Single swaps in a minibinder against mercuric reductase

The target is mercuric reductase.

Target sequence: MSTVTTLGVTGMTCANCVAHVTEELEKIDGVEQVMTVLEEGGESEVTVFSDEPLDEDALRAAVAEAGDDYAVASVEIQPDALAAQQAEQAPARQAAHDHAARDGDAG

Starting binder sequence: GPLALLRAAPESSYRDVIYYVAQEYIREARERRLSGAEAEALLARAFRDFLAIGYFIRDNVKSSLERRRLTQFVARNFRGVIRVIKQ

The two are predicted to dock like this:
Amino acid sequence: MSTVTTLGVTGMTCANCVAHVTEELEKIDGVEQVMTVLEEGGESEVTVFSDEPLDEDALRAAVAEAGDDYAVASVEIQPDALAAQQAEQAPARQAAHDHAARDGDAG
Amino acid sequence: GPLALLRAAPESSYRDVIYYVAQEYIREARERRLSGAEAEALLARAFRDFLAIGYFIRDNVKSSLERRRLTQFVARNFRGVIRVIKQ
């Protein structure tokens, strides 16, 4: 069972912001990993990996606890993220094969 | 390493590189049948690589829509790696 939850978070401006958001999200029971790609001046992508779907209210509360200036612009919960990845990869799989062969020769 | 592949590749190939990196981790996990500390170490290495890839995408992809799509693709591939390592 695998769940990927993607949060769009505005208001994060620095690495310390990312650390605080990560710390609060990691306190939620069931969180395995948190990955954040910070985008200053925009909507940063915060990805939360868990075995089971997380409570959206808990996610929003964790972000609010990390800082007053942060806003959750979006929440997307994917309870079967591996199946979605598999469906999305068919065209990329062929292109990856071609790219890997080229990089291996060059490399 | 994965960043060297990205630096050498055109932007149109970034999805391919991300997928390739994920498949290499999946292959290693399956061939070695890791458990315990070895599995945790492999996962930590994968996390570092996929996070670095995410930051590379943010810094080098100008279209905000494509940045979002590629960043989500990084996360989805990393989840696949997590699942196999933890099997």

All structures and effects on binding described here come from a model that predicts structures, and none has been measured in the laboratory.

Round 1 makes the swap F50E in helix 3 of the starting binder, where Phe50 only grazes target Met35. The swap is predicted to impair binding severely, so the starting design remains the current lead. The variant cannot be placed on the target with confidence, which leaves no new contacts to read. A likely reason for the loss is that a charged carboxylate is a poor neighbour for the nonpolar methionine side chain.

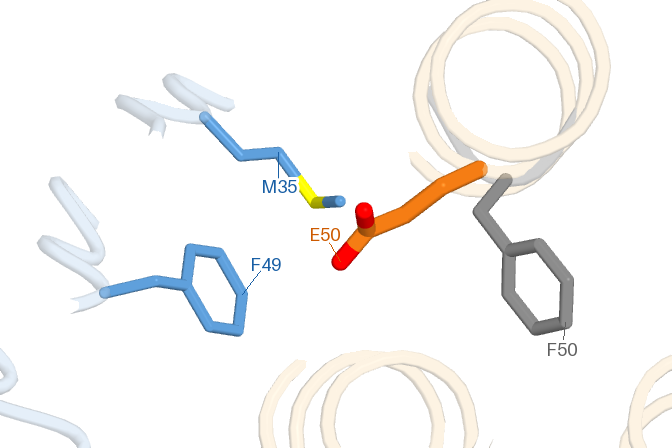
F50E overlaid on the earlier design's pose, with the old side chain in gray, the new one in orange and target Met35 and Phe49 in blue. These views use one predicted model apiece and draw its polar contacts as dashes; the discussion ignores those that don't recur across predictions.

Round 2 tests F47I, one turn earlier in the same helix, where Phe47 rests against target Met35. Predicted binding is greatly impaired, and the swap is dropped. Again no reliable docked arrangement emerges. Isoleucine is still hydrophobic, so the position appears to need something more specific, perhaps the reach and flat face of the aromatic ring.

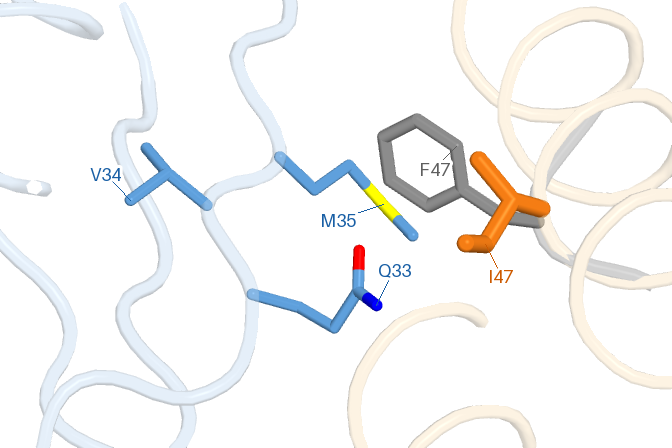
F47I overlaid on the earlier pose, beside target Gln33, Val34 and Met35.

Round 3 introduces K86L near the end of binder helix 4, where Lys86 makes marginal contact with target Glu32. The model predicts a large impairment of binding, and lysine stays. The variant's position on the target is uncertain. Leucine may be unwelcome beside an acidic side chain that favors polar company, although so faint an original contact does not explain the size of the effect.

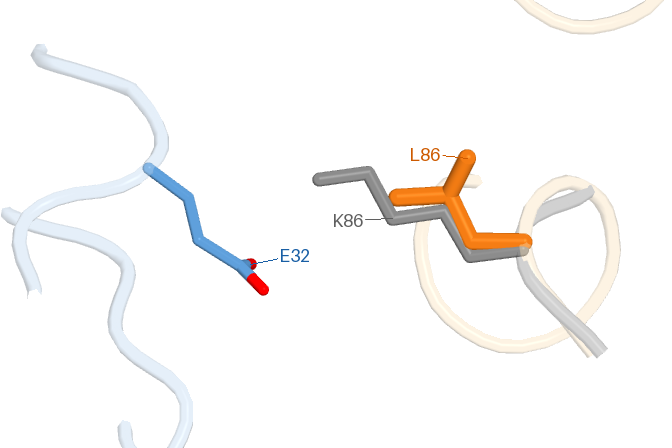
K86L overlaid on the earlier pose, next to target Glu32.

In round 4 the swap is I82Q, at a helix 4 position where isoleucine lies against target Phe49. It is expected to impair binding sharply and is not retained. No dependable complex is obtained. Glutamine presumably pays a price for bringing its polar amide against a ring that was covered by hydrocarbon.

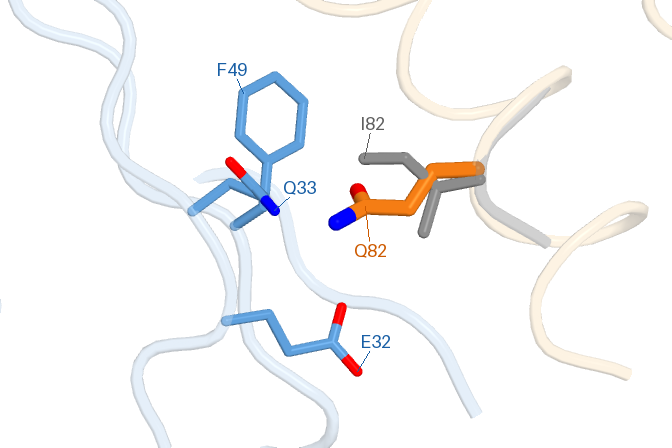
I82Q overlaid on the earlier pose, with target Glu32, Gln33 and Phe49.

Round 5 moves to binder helix 2 with Y19H. Tyr19 leans on Gln89 and Arg93 in a helical part of the target. Computed binding is heavily impaired, leaving the current lead unchanged. The model finds no convincing placement for the variant. The smaller, more polar histidine ring may cover the aliphatic stems of those two target side chains less well.

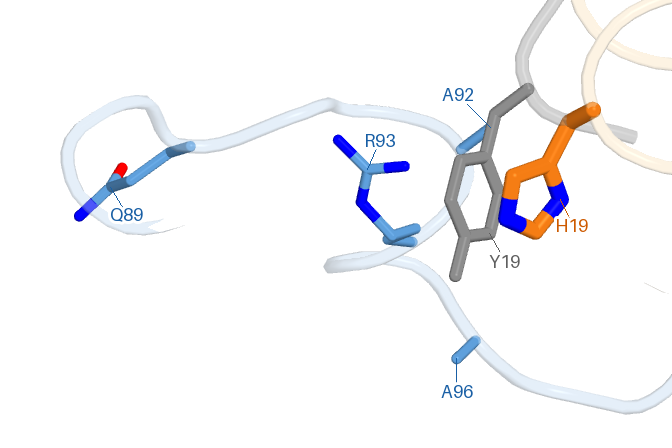
Y19H with target Gln89, Ala92, Arg93 and Ala96.

Round 6 tries L51K in helix 3, where Leu51 brushes target Met35 and Thr36. This swap is predicted to impair binding strongly and is set aside. With no trustworthy pose to inspect, the cause is unclear. The long, positively charged side chain may be poorly accommodated beside this target strand, but the light contacts of leucine do not establish that the site must be hydrophobic.

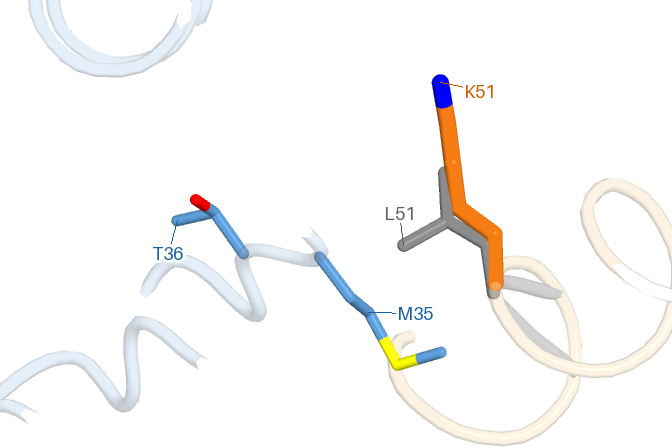
L51K overlaid on the earlier pose, near target Met35 and Thr36.

Round 7 applies I82L, exchanging the binder isoleucine that touches target Phe49 for its isomer. Predicted binding improves greatly, and the variant becomes the current lead. Binder Leu82 still sits against Phe49. Elsewhere, binder Phe47 gains contact with target Gln33 and binder Tyr55 forms a hydrogen bond to the backbone of target Leu38, while binder Leu5 leaves target Asp103 and binder Asp16 leaves target Ala95 and Ala96. Leucine branches farther from the backbone than isoleucine and is generally more comfortable in a helix, which may let the binder settle more closely onto the target's strands.

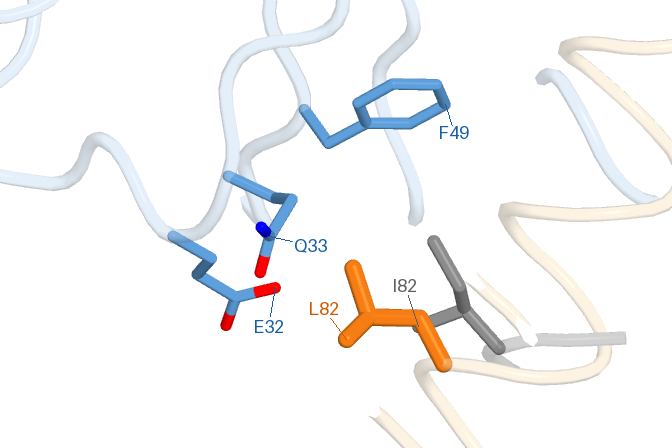
I82L with target Glu32, Gln33 and Phe49.

Round 8 adds Q72R to the I82L design, in which Gln72 of helix 4 forms a hydrogen bond with target Glu76. The prediction is a major impairment of binding, so glutamine is kept. Arg72 lies against Glu76 and makes a salt bridge with it, but the binder shifts on the target. The local chemistry looks favorable and does not explain the loss, which may instead reflect the altered seating of this particular design.

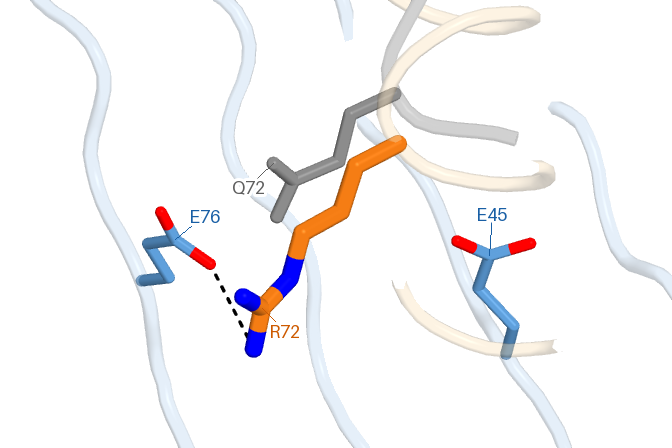
Q72R with target Glu45 and Glu76.

Round 9 examines L82S, replacing the binder leucine that covers target Phe49. Binding is modelled as severely impaired, and the current lead stands. Ser82 makes only a glancing contact with target Gln33. Binder Arg76 loses its hydrogen bond to target Gln78, although other contacts appear, including binder Tyr19 against target Arg93. Serine is probably too small and polar to supply the nonpolar cover that leucine gives Phe49.

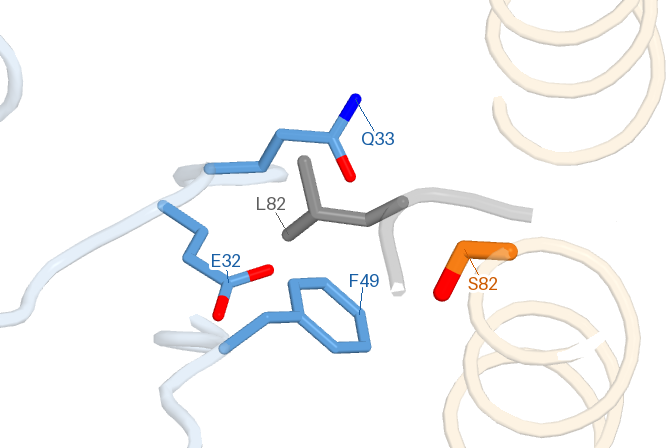
L82S beside target Glu32, Gln33 and Phe49.

Round 10 tests L82F, putting an aromatic ring in place of the same leucine on target Phe49. A large impairment of binding is predicted, and leucine is retained. Binder Phe82 rests on target Glu32 and Gln33 instead of Phe49, and the binder moves. Among the new contacts is a salt bridge from binder Arg67 to target Glu39, but binder Arg76 loses its salt bridge to target Glu88 and binder Asn77 its hydrogen bond to target Gln85. The ring seems too bulky for the space, suggesting that shape matters here as well as hydrophobicity.

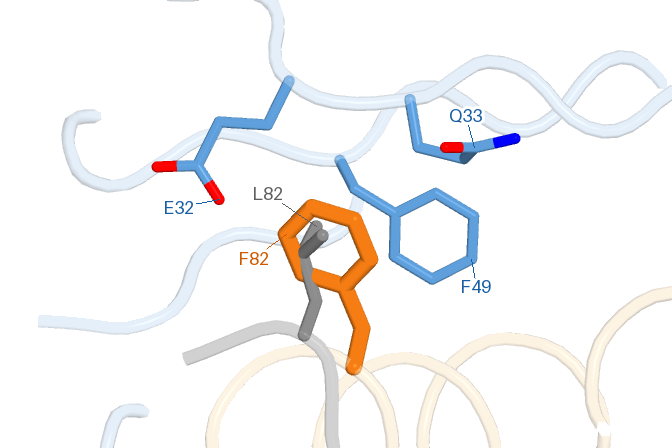
L82F alongside target Glu32, Gln33 and Phe49.

Round 11 makes R79A in helix 4. In the current lead, Arg79 contacts target Ser2, Val4 and Phe49, forms salt bridges with target Glu32 and Asp51, and donates a hydrogen bond to the backbone of target Ser50. The swap is predicted to improve binding, making R79A/I82L the current lead. Ala79 keeps only the contact with Phe49. Binder Phe50 now settles on target Met35 and binder Leu82 reaches target Gln33, which binder Phe47 gives up. A small, helix-favoring residue may allow the surrounding nonpolar surfaces to fit together better. The arginine's polar contacts may also have been worth less than they appear, since charged groups must shed water to make them.

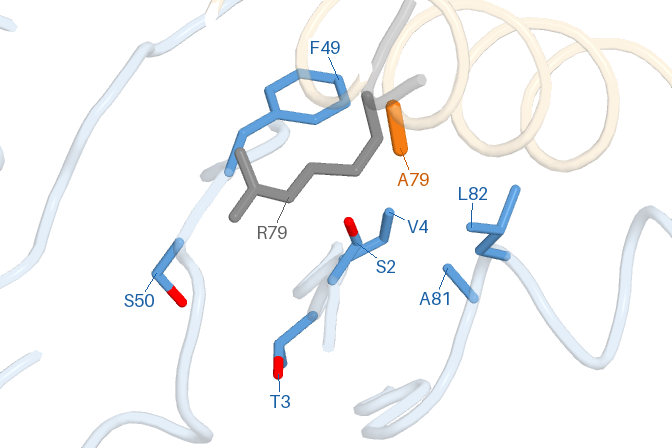
R79A with target Ser2, Thr3, Val4, Phe49, Ser50, Ala81 and Leu82.

Round 12 repeats Q72R, now on R79A/I82L, where binder Gln72 still hydrogen bonds to target Glu76. Predicted binding is essentially unchanged, and the swap is not carried forward. Arg72 again contacts Glu76 and forms a salt bridge with it. Binder Phe73 moves from target Glu88 to Gln85, and binder Arg76 gains a hydrogen bond to that same glutamine. This variant differs from that of round 8 only at position 79, so tolerance of Arg72 appears to depend on the rest of the interface. The added salt bridge brings no predicted benefit in either setting.

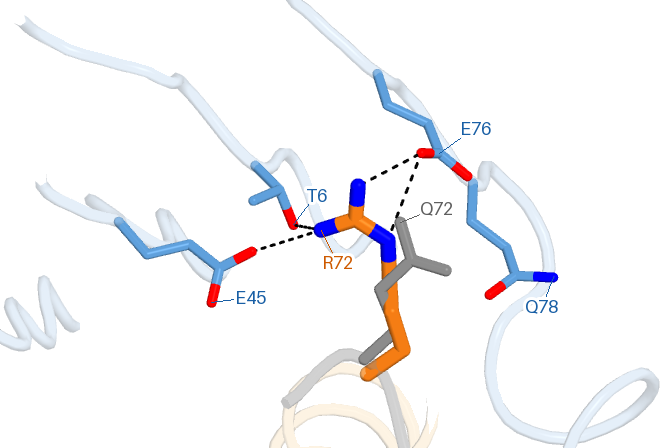
Q72R with target Thr6, Glu45, Glu76 and Gln78.

Round 13 turns to R15V in helix 2, where Arg15 forms a salt bridge with target Glu88. The model expects about the same binding, and the current lead is kept. Val15 touches target Ala92 instead. That small nonpolar contact may offset the lost charge pair, or the pair may contribute little because binder Arg76 also engages Glu88.

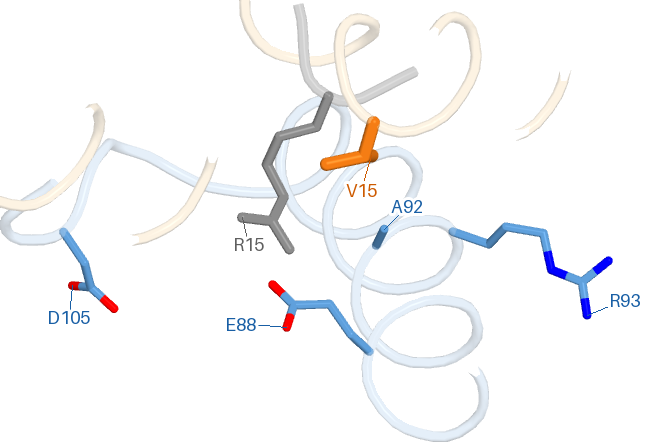
R15V with target Glu88, Ala92, Arg93 and Asp105.

In round 14 the swap is F50I, at the helix 3 phenylalanine that now lies on target Met35. It greatly impairs predicted binding and is discarded. Ile50 still contacts Met35, but the binder is displaced. Binder Phe47 trades target Val34 for Gln33, binder Ala75 picks up target Val4, and binder Phe78 loses both target Gln33 and Met35. Together with F50E, this suggests that the ring at position 50 supports a cluster of binder phenylalanines around the methionine, a role that hydrophobicity alone does not fill.

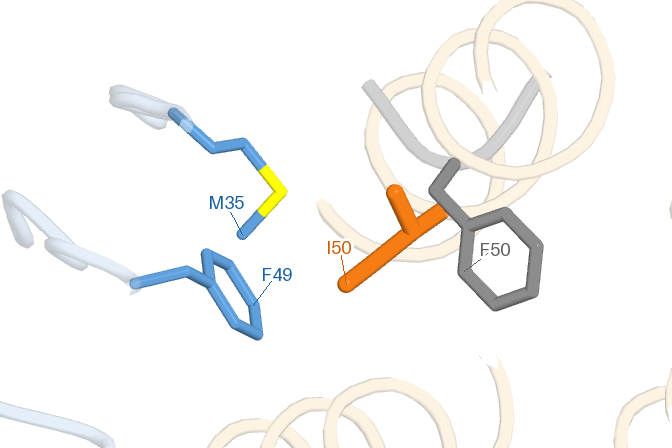
F50I with target Met35 and Phe49.

Round 15 introduces Q23S in helix 2, where Gln23 just reaches target Gln89. No appreciable change in binding is predicted, and glutamine remains. Ser23 has no persistent partner on the target. Contacts also lapse between binder Phe73 and target Glu88, and between binder Arg83 and target Leu82. Position 23 is probably peripheral, and those other contacts seem to contribute little.

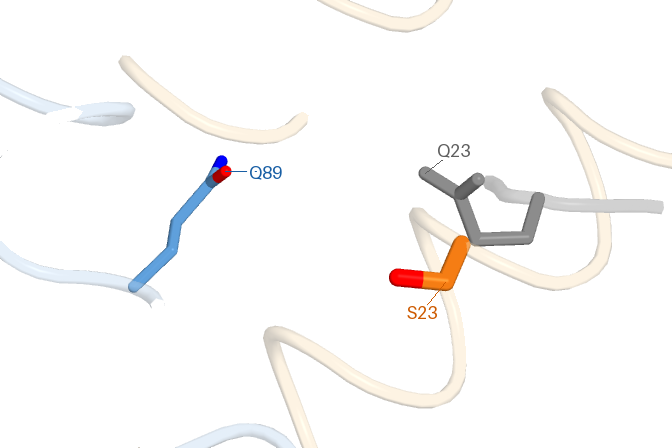
Q23S next to target Gln89.

Round 16 tries Q72T, shortening the helix 4 side chain that hydrogen bonds to target Glu76. Computed binding stays about level, so the current lead holds. Thr72 only skims target Glu76 and Gln78. The glutamine's hydrogen bond evidently adds little in the model, perhaps because water can satisfy the glutamate about as well.

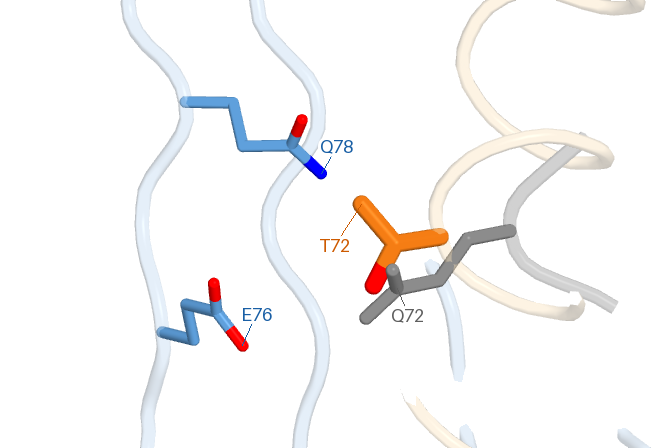
Q72T with target Glu76 and Gln78.

Round 17 tests K86N. In the current lead, binder Lys86 lies against target Glu32 and forms a salt bridge with it. The swap is predicted neither to improve nor to impair binding noticeably, and it is not adopted. Asn86 retains only a faint contact with Glu32, so the salt bridge appears dispensable. The contrast with K86L could mean that polarity matters more than charge here, although that swap was made in the starting design, which may be more easily disrupted.

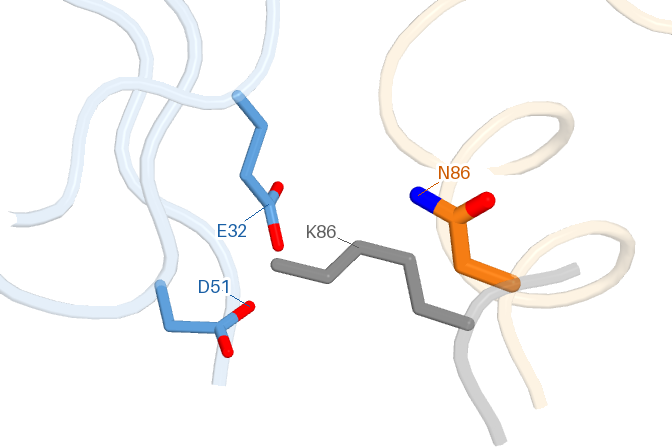
K86N with target Glu32 and Asp51.

Round 18 applies L51E in helix 3, where Leu51 now rests on target Met35. Predicted binding is much the same, and leucine stays. Glu51 keeps the contact with Met35, presumably through its methylene groups. Binder Gln72 exchanges its hydrogen bond to target Glu76 for bonds to target Thr6 and Gln78, and binder Phe73 gains contact with target Gln85. Position 51 can therefore accept a charged residue. The different result for L51K may stem from the side chain or from the design that carried it, and the contacts do not distinguish the two.

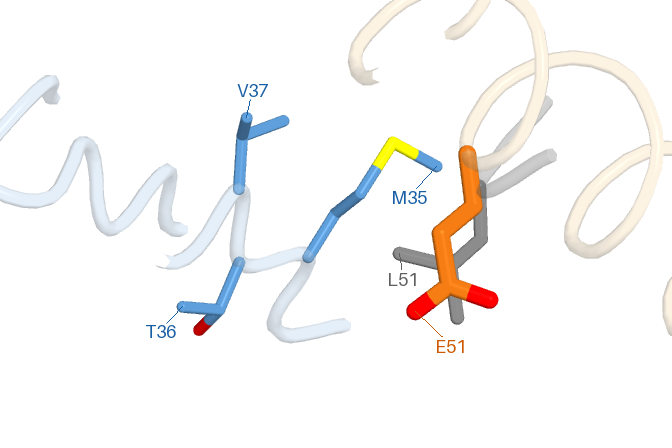
L51E with target Met35, Thr36 and Val37.

The best design of the series is R79A/I82L. It is predicted to bind far better than the starting design, and its interface is modelled with confidence.

Final binder sequence: GPLALLRAAPESSYRDVIYYVAQEYIREARERRLSGAEAEALLARAFRDFLAIGYFIRDNVKSSLERRRLTQFVARNFAGVLRVIKQ

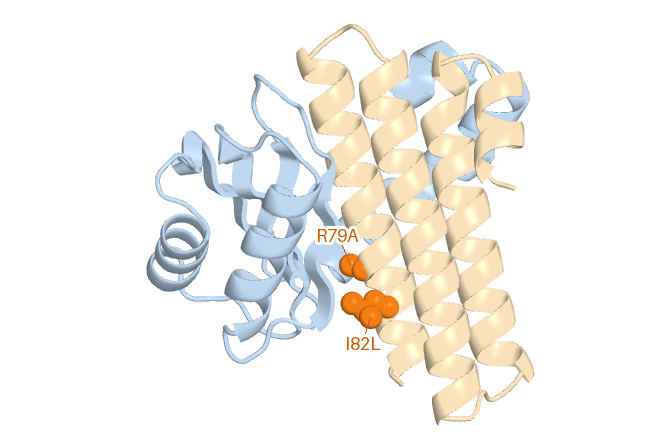
The whole final complex, with the target in pale blue, the binder in pale orange and the side chains changed by R79A/I82L as orange spheres.

The predictions favor a binder whose helices 3 and 4 fit a closely shaped nonpolar surface over target Met35 and Phe49. Binder positions 47 and 50 do best with phenylalanine, and isoleucine substitutes at neither. Binder Phe78 touches both target residues, although it was not varied. Position 82 favors leucine over isoleucine, the polar glutamine and serine, and the larger phenylalanine. At position 79, alanine is preferred to arginine despite making fewer contacts. On helix 2, tyrosine at position 19 is favored over histidine against the target helix bearing Gln89, as tested in the starting design.

Around this core, binder Tyr55 and Arg58 hydrogen bond to the backbone of target Leu38, binder Arg76 engages target Gln78 and Glu88, and binder Asn77 meets target Gln85, but no swap tests their importance. In the final design, binder positions 15, 23, 51, 72 and 86 each tolerate the replacements tried, though Lys51, Arg72 and Leu86 fare badly in earlier designs and call for caution. Overall, the predictions favor preserving the aromatic rings and the fit of the nonpolar core, avoiding swaps that shift the binder on the target's strands, and not relying on added salt bridges to improve binding.